Biochemist: The target is an SGNH hydrolase-type esterase domain-containing protein from a Candidatus Rokubacteria bacterium, possibly just one domain of it. The site spans helices, strands and loops, and the binder is a nanobody, numbered sequentially along its chain.

The target sequence is: MTAEQMIAGLKQLAVRARTAGIKIFGGTLLPFENETFLPGAWTPAREKTRQAVNEWIREGGAFDAVIDFDQALRDPEHPTSMVPAYDCGDHLHPGDLGYTKMGDAIELKLFE

The starting nanobody is: EVQLVESGGGLVQAGGSLRLSCVASGISYIIVRMAWYRQPPGNERDWVATIAGRRTEYADSVKGRFTVSRDNAKNTLYLQMNSLEPEDTATYYCWDGFRDIWGQGTLVTVSS

Structural biologist: All structures and effects here are inferred from computer predictions, not measured. Each variant is compared with the baseline, the best design so far.

Biochemist: Do Y29V and F98Q make the nanobody a weaker binder?

Structural biologist: Yes, far weaker in the prediction. Binder Tyr29, in CDR1, rests against target Ala65, Glu107 and Leu110. Binder Phe98, in CDR3, lies on target Lys23, Phe25, Asp64, Ala65 and Leu110. With both rings gone, no reliable complex emerges. Small valine and polar glutamine probably cover this partly greasy patch poorly, though their effects can't be separated.

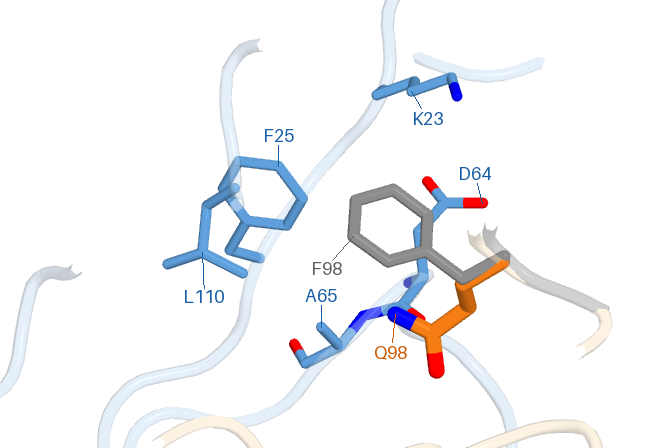
F98Q laid onto the earlier pose near target Lys23, Phe25 and Leu110, with the old side chain gray, the new one orange and target residues blue. Each close-up shows one of several predicted models, with close polar atoms joined by dashes; the text goes by what most predictions agree on, which may be fewer bonds.

Biochemist: In the model, does I30R tighten or loosen the complex?

Structural biologist: It loosens it greatly, leaving no dependable pose. Binder Ile30, in CDR1, packs against target Arg58 and Val66 and pairs its backbone with that valine's. Arginine plausibly puts an unwelcome positive charge beside the target's Arg58.

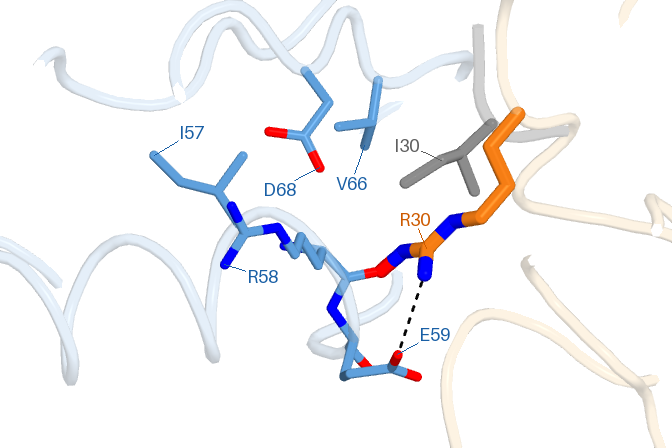
I30R beside target Arg58, Val66 and Asp68.

Biochemist: Tell me if Y29S with R99S compromises binding.

Structural biologist: Yes, predicted binding suffers badly, and the placement becomes uncertain. Binder Arg99, in CDR3, hydrogen-bonds to the backbones of target Lys109 and Glu112 and leans on the latter. Serine has neither its reach nor the broad face of binder Tyr29, so either loss could matter.

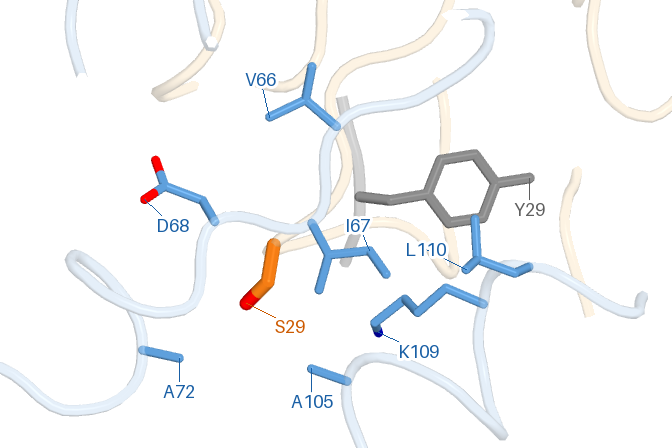
Y29S near target Val66, Ile67, Lys109 and Leu110.

Biochemist: Do I30L and R99H impair binding?

Structural biologist: No, they improve predicted binding, and this becomes the baseline. Binder Leu30 keeps the packing on target Arg58 and Val66 and the backbone pairing. Binder His99 gives up the arginine's bonds and only grazes target Lys109, but binder Val2, Ile27 and Tyr29 now settle against that lysine. This packing may outweigh the lost bonds, though neither swap can take the credit alone.

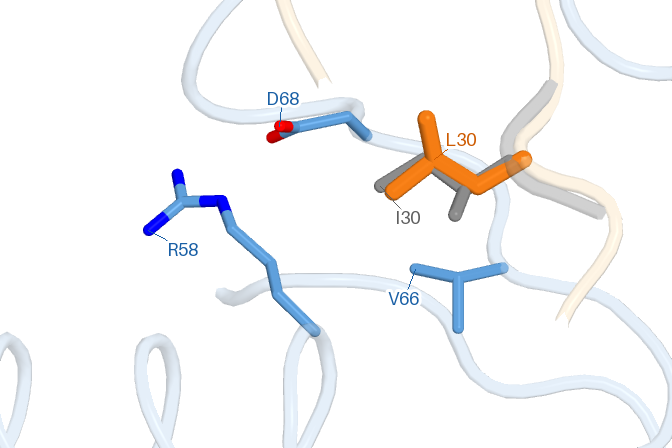
I30L beside target Arg58, Val66 and Asp68.

Biochemist: Do Y29V and F98I make it a weaker binder?

Structural biologist: Yes, weaker in the model. Binder Ile98 still reaches target Phe25, Asp64 and Leu110, trading Lys23 for Ala65, but binder Val29 finds no stable contact. The nanobody shifts: its Ile31 replaces Leu30 in pairing with target Val66, and its Ser28 loses its bonds to target Glu107. New contacts from binder Ile27 and Arg33 apparently don't compensate.

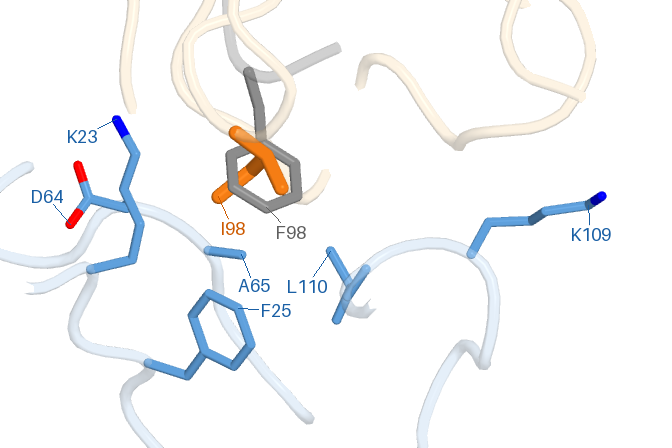
F98I among target Phe25, Asp64, Ala65 and Leu110.

Biochemist: Do Y29I and F98Y tighten or loosen the modelled complex?

Structural biologist: They loosen it sharply, with no trustworthy pose. Isoleucine is hydrophobic but may not span the surface binder Tyr29 covers, from target Ala65 and Ile67 to Lys109 and Leu110. Tyrosine at binder position 98 keeps the ring but adds a hydroxyl, whose effect is hidden by the other swap.

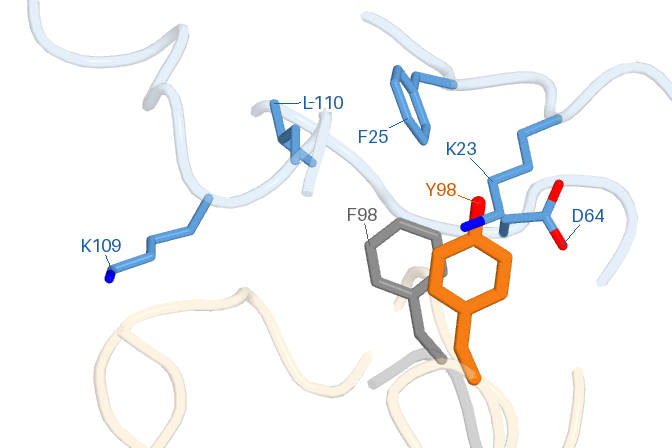
F98Y laid onto the earlier pose near target Lys23, Phe25 and Leu110.

Biochemist: Tell me if S28R plus Y29I compromises binding.

Structural biologist: Yes, binding is predicted to weaken. In CDR1, binder Ser28 hydrogen-bonds to target Glu107 through both backbone and side chain. Arginine forms a salt bridge there instead, but binder Ile29 has no lasting contact. The pose slides, and binder Ile31 again takes target Val66 from Leu30. An attractive charge pair doesn't ensure a better interface.

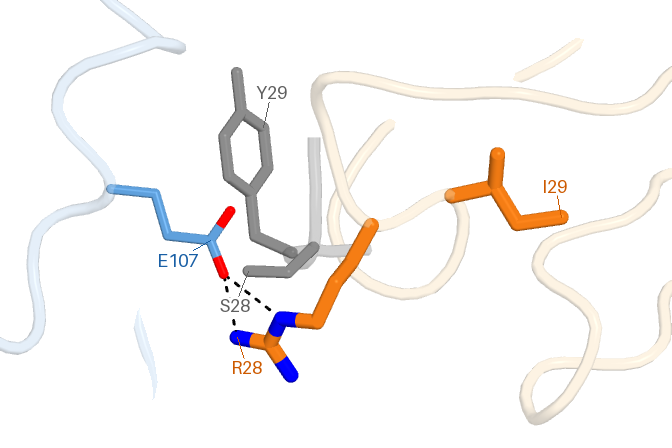
Y29I and S28R near target Glu107, with the old binder laid onto the new pose.

Biochemist: Do S28Y and H99N impair binding?

Structural biologist: Yes, severely in the prediction, and no clear pose remains. Binder His99 only brushes target Lys109, so it has little direct contact to lose. A bulky tyrosine might disrupt the bonds from binder position 28 to target Glu107, but the pair leaves that unproven.

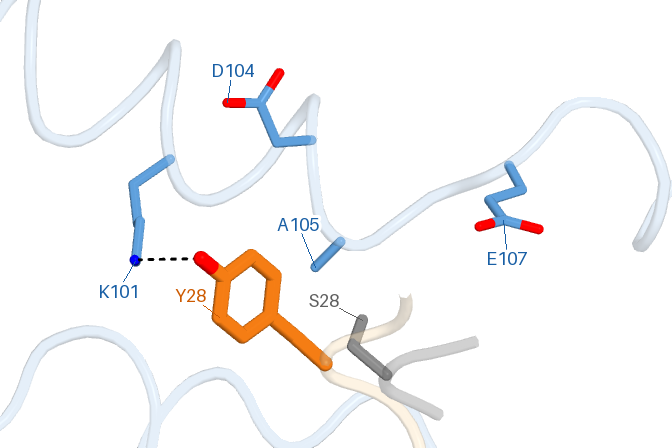
S28Y near target Asp104, Ala105 and Glu107.

Biochemist: Do I27V and L30A make it a weaker binder?

Structural biologist: Yes, much weaker as modelled, without a settled pose. Both trim hydrophobic side chains in CDR1, where binder Ile27 touches target Lys109 and binder Leu30 touches target Arg58 and Val66. Alanine can still make backbone bonds, but the shorter side chains probably supply too little packing.

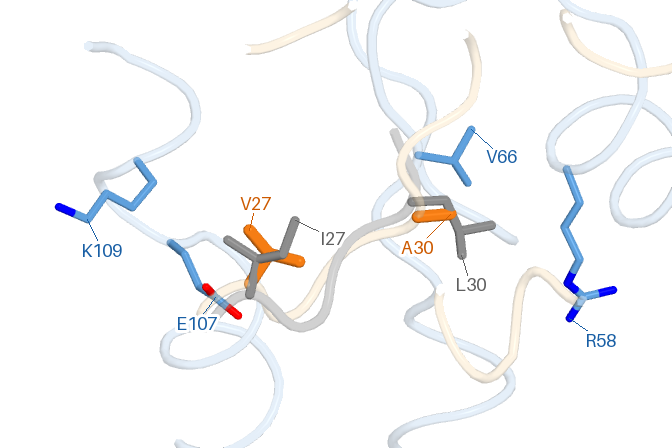
L30A and I27V laid onto the earlier pose near target Arg58, Val66 and Lys109.

Biochemist: In the model, do I27L and H99F tighten or loosen the complex?

Structural biologist: They loosen it, and the arrangement is uncertain. Both original residues border target Lys109. Leucine changes the branching at binder position 27, while phenylalanine removes histidine's hydrogen-bonding groups. The contacts don't reveal which matters.

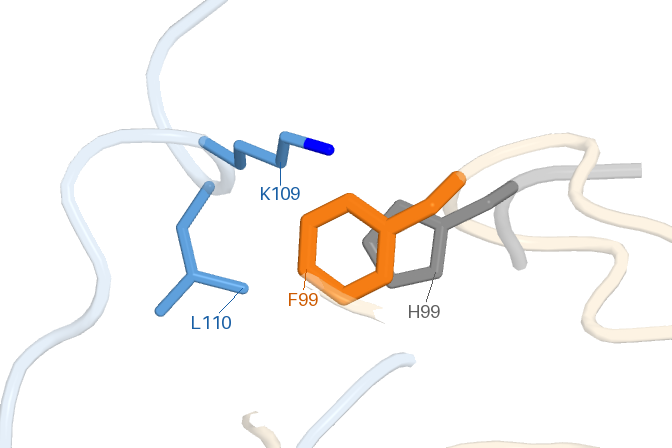
H99F beside target Lys109 and Leu110.

Biochemist: Tell me if Y29V with F98M compromises binding.

Structural biologist: Yes, the predicted loss is large, with no credible pose. Flexible, hydrophobic methionine could in principle suit the patch around target Phe25 and Leu110 that binder Phe98 covers. But binder Tyr29 goes too, so this says little about methionine itself.

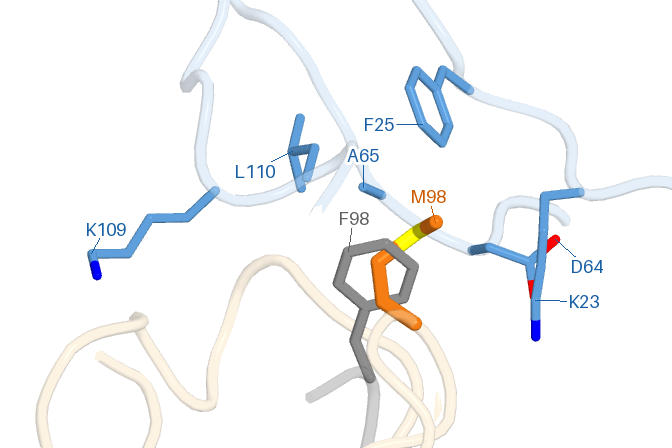
F98M near target Lys23, Phe25 and Leu110.

Biochemist: Do Y29R and L30K impair binding?

Structural biologist: Yes, heavily according to the model, which can't place the nanobody reliably. Positive charges replace side chains that pack near target Lys109 and Arg58. Repulsion and lost hydrophobic contact are likely causes, consistent with I30R.

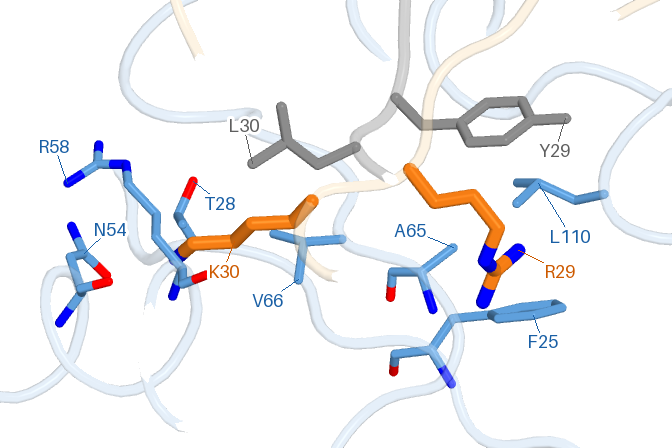
Y29R and L30K laid onto the earlier pose near target Arg58, Ala65, Val66 and Leu110.

Biochemist: Does Y29E make it a weaker binder?

Structural biologist: Yes, far weaker in the prediction, with no well-defined complex. This swap isolates binder Tyr29. Glutamate removes the ring from target Ala65, Ile67 and Leu110 and brings negative charge near target Glu107. With the earlier variants, it suggests this spot needs a broad, uncharged surface.

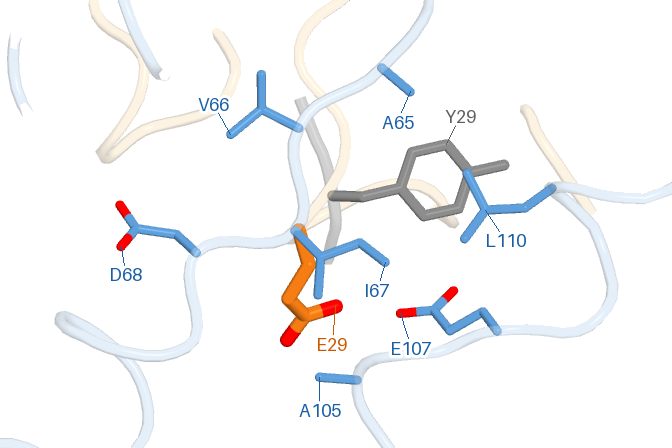
Y29E laid onto the earlier pose near target Ala65, Ile67, Glu107 and Leu110.

Biochemist: Do S28I and G53P tighten or loosen the modelled complex?

Structural biologist: They loosen it markedly, and no firm pose results. Isoleucine lacks the hydroxyl that binder Ser28 offers target Glu107. Binder Gly53, in CDR2, only skims target Glu59 and Gly61, but proline restricts the backbone and could distort that loop. Either might be responsible.

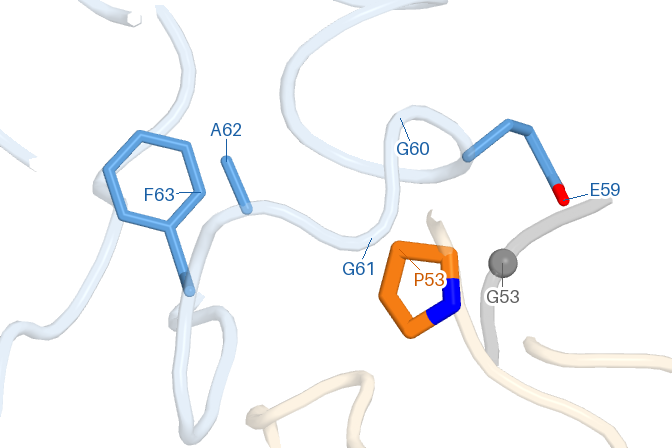
G53P near target Glu59, Gly60 and Gly61.

Biochemist: Tell me if S28N compromises binding.

Structural biologist: It doesn't; it strengthens predicted binding and joins the baseline. Binder Asn28 makes the same backbone and side-chain hydrogen bonds to target Glu107 as serine. Its amide may meet the carboxylate at a better distance, but the contacts alone don't explain the gain.

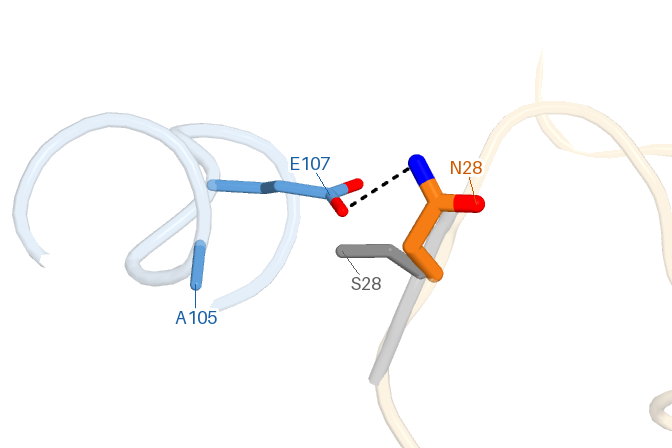
S28N beside target Ala105 and Glu107.

Biochemist: Do G26R and Y29G impair binding?

Structural biologist: Yes, drastically in the model, leaving the pose unresolved. Binder Gly26, in CDR1, now makes only glancing contact with target Glu107. Glycine at binder position 29 removes all side-chain packing on target Ala65, Glu107, Lys109 and Leu110. That could suffice, so the arginine's effect is unknown.

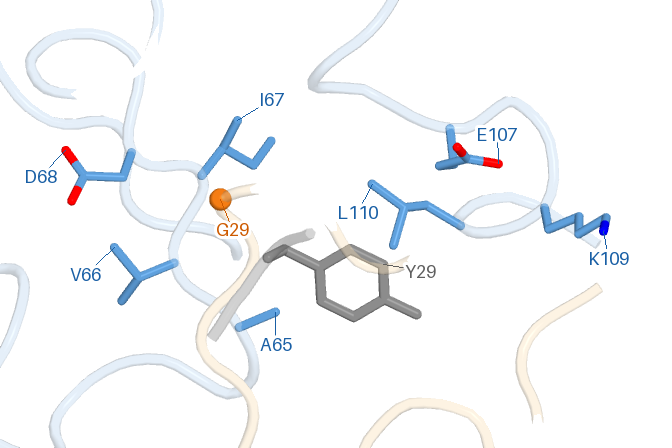
Y29G near target Ala65, Glu107, Lys109 and Leu110.

Biochemist: Do R55N and F98L make it a weaker binder?

Structural biologist: No, a far stronger one in the prediction, and both are kept. In CDR2, binder Asn55 preserves the arginine's hydrogen bond to the backbone of target Gly60. Binder Leu98 leaves target Phe25, Asp64 and Leu110, but still packs on Lys23 and adds a backbone hydrogen bond to it. Binder Tyr29 loses target Ala65, while binder Gly26 and His99 gain bonds to the backbone or through their own backbone at target Lys109. The smaller leucine may let the loops seat better, though neither swap is isolated.

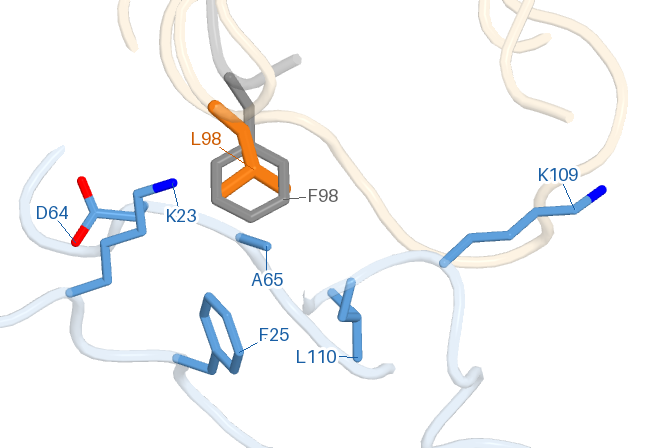
F98L near target Lys23, Phe25, Asp64 and Leu110.

Biochemist: Which design is best overall?

Structural biologist: That one, carrying S28N, I30L, R55N, F98L and R99H. Its interface is confidently modelled, and it is predicted to bind far better than the start.

Its sequence is: EVQLVESGGGLVQAGGSLRLSCVASGINYLIVRMAWYRQPPGNERDWVATIAGRNTEYADSVKGRFTVSRDNAKNTLYLQMNSLEPEDTATYYCWDGLHDIWGQGTLVTVSS

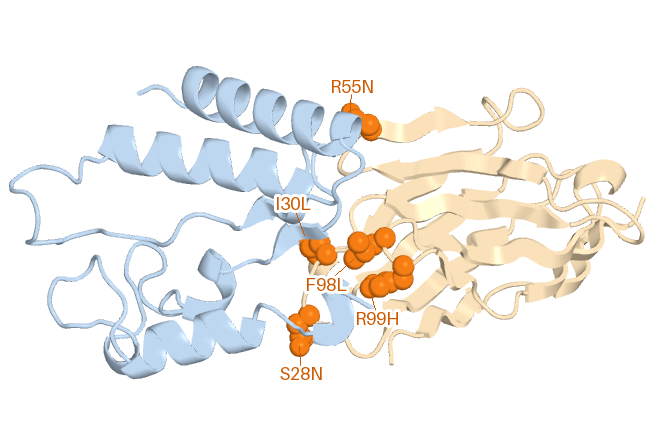
The final complex, with the target pale blue, the binder pale orange and side chains that differ from the start as orange spheres.

Biochemist: What does this target want from a binder?

Structural biologist: The predictions favor an interface built around CDR1. Binder position 28 suits a small, neutral hydrogen-bond donor for target Glu107, with asparagine ahead of serine. Position 29 favors tyrosine against target Glu107, Lys109 and Leu110. Position 30 suits leucine or isoleucine against target Arg58 and Val66. Binder Val2 and Ile27 pack on target Lys109, and binder Val32 covers target Gly61 and Phe63 through Ala65.

Around that, binder Arg54 forms a salt bridge with target Glu55, and framework Asn72 bonds to target Glu59, although neither they nor Val2 and Val32 are varied. The best model also has binder Asn55 at target Gly60, Leu98 at target Lys23 and His99 at target Lys109, each introduced as part of a pair.

The predictions argue against replacing binder Tyr29 or putting positive charge at position 30. Less certainly, since these come in paired swaps, they disfavor shrinking positions 27 and 30, bulk at 28 and proline at 53.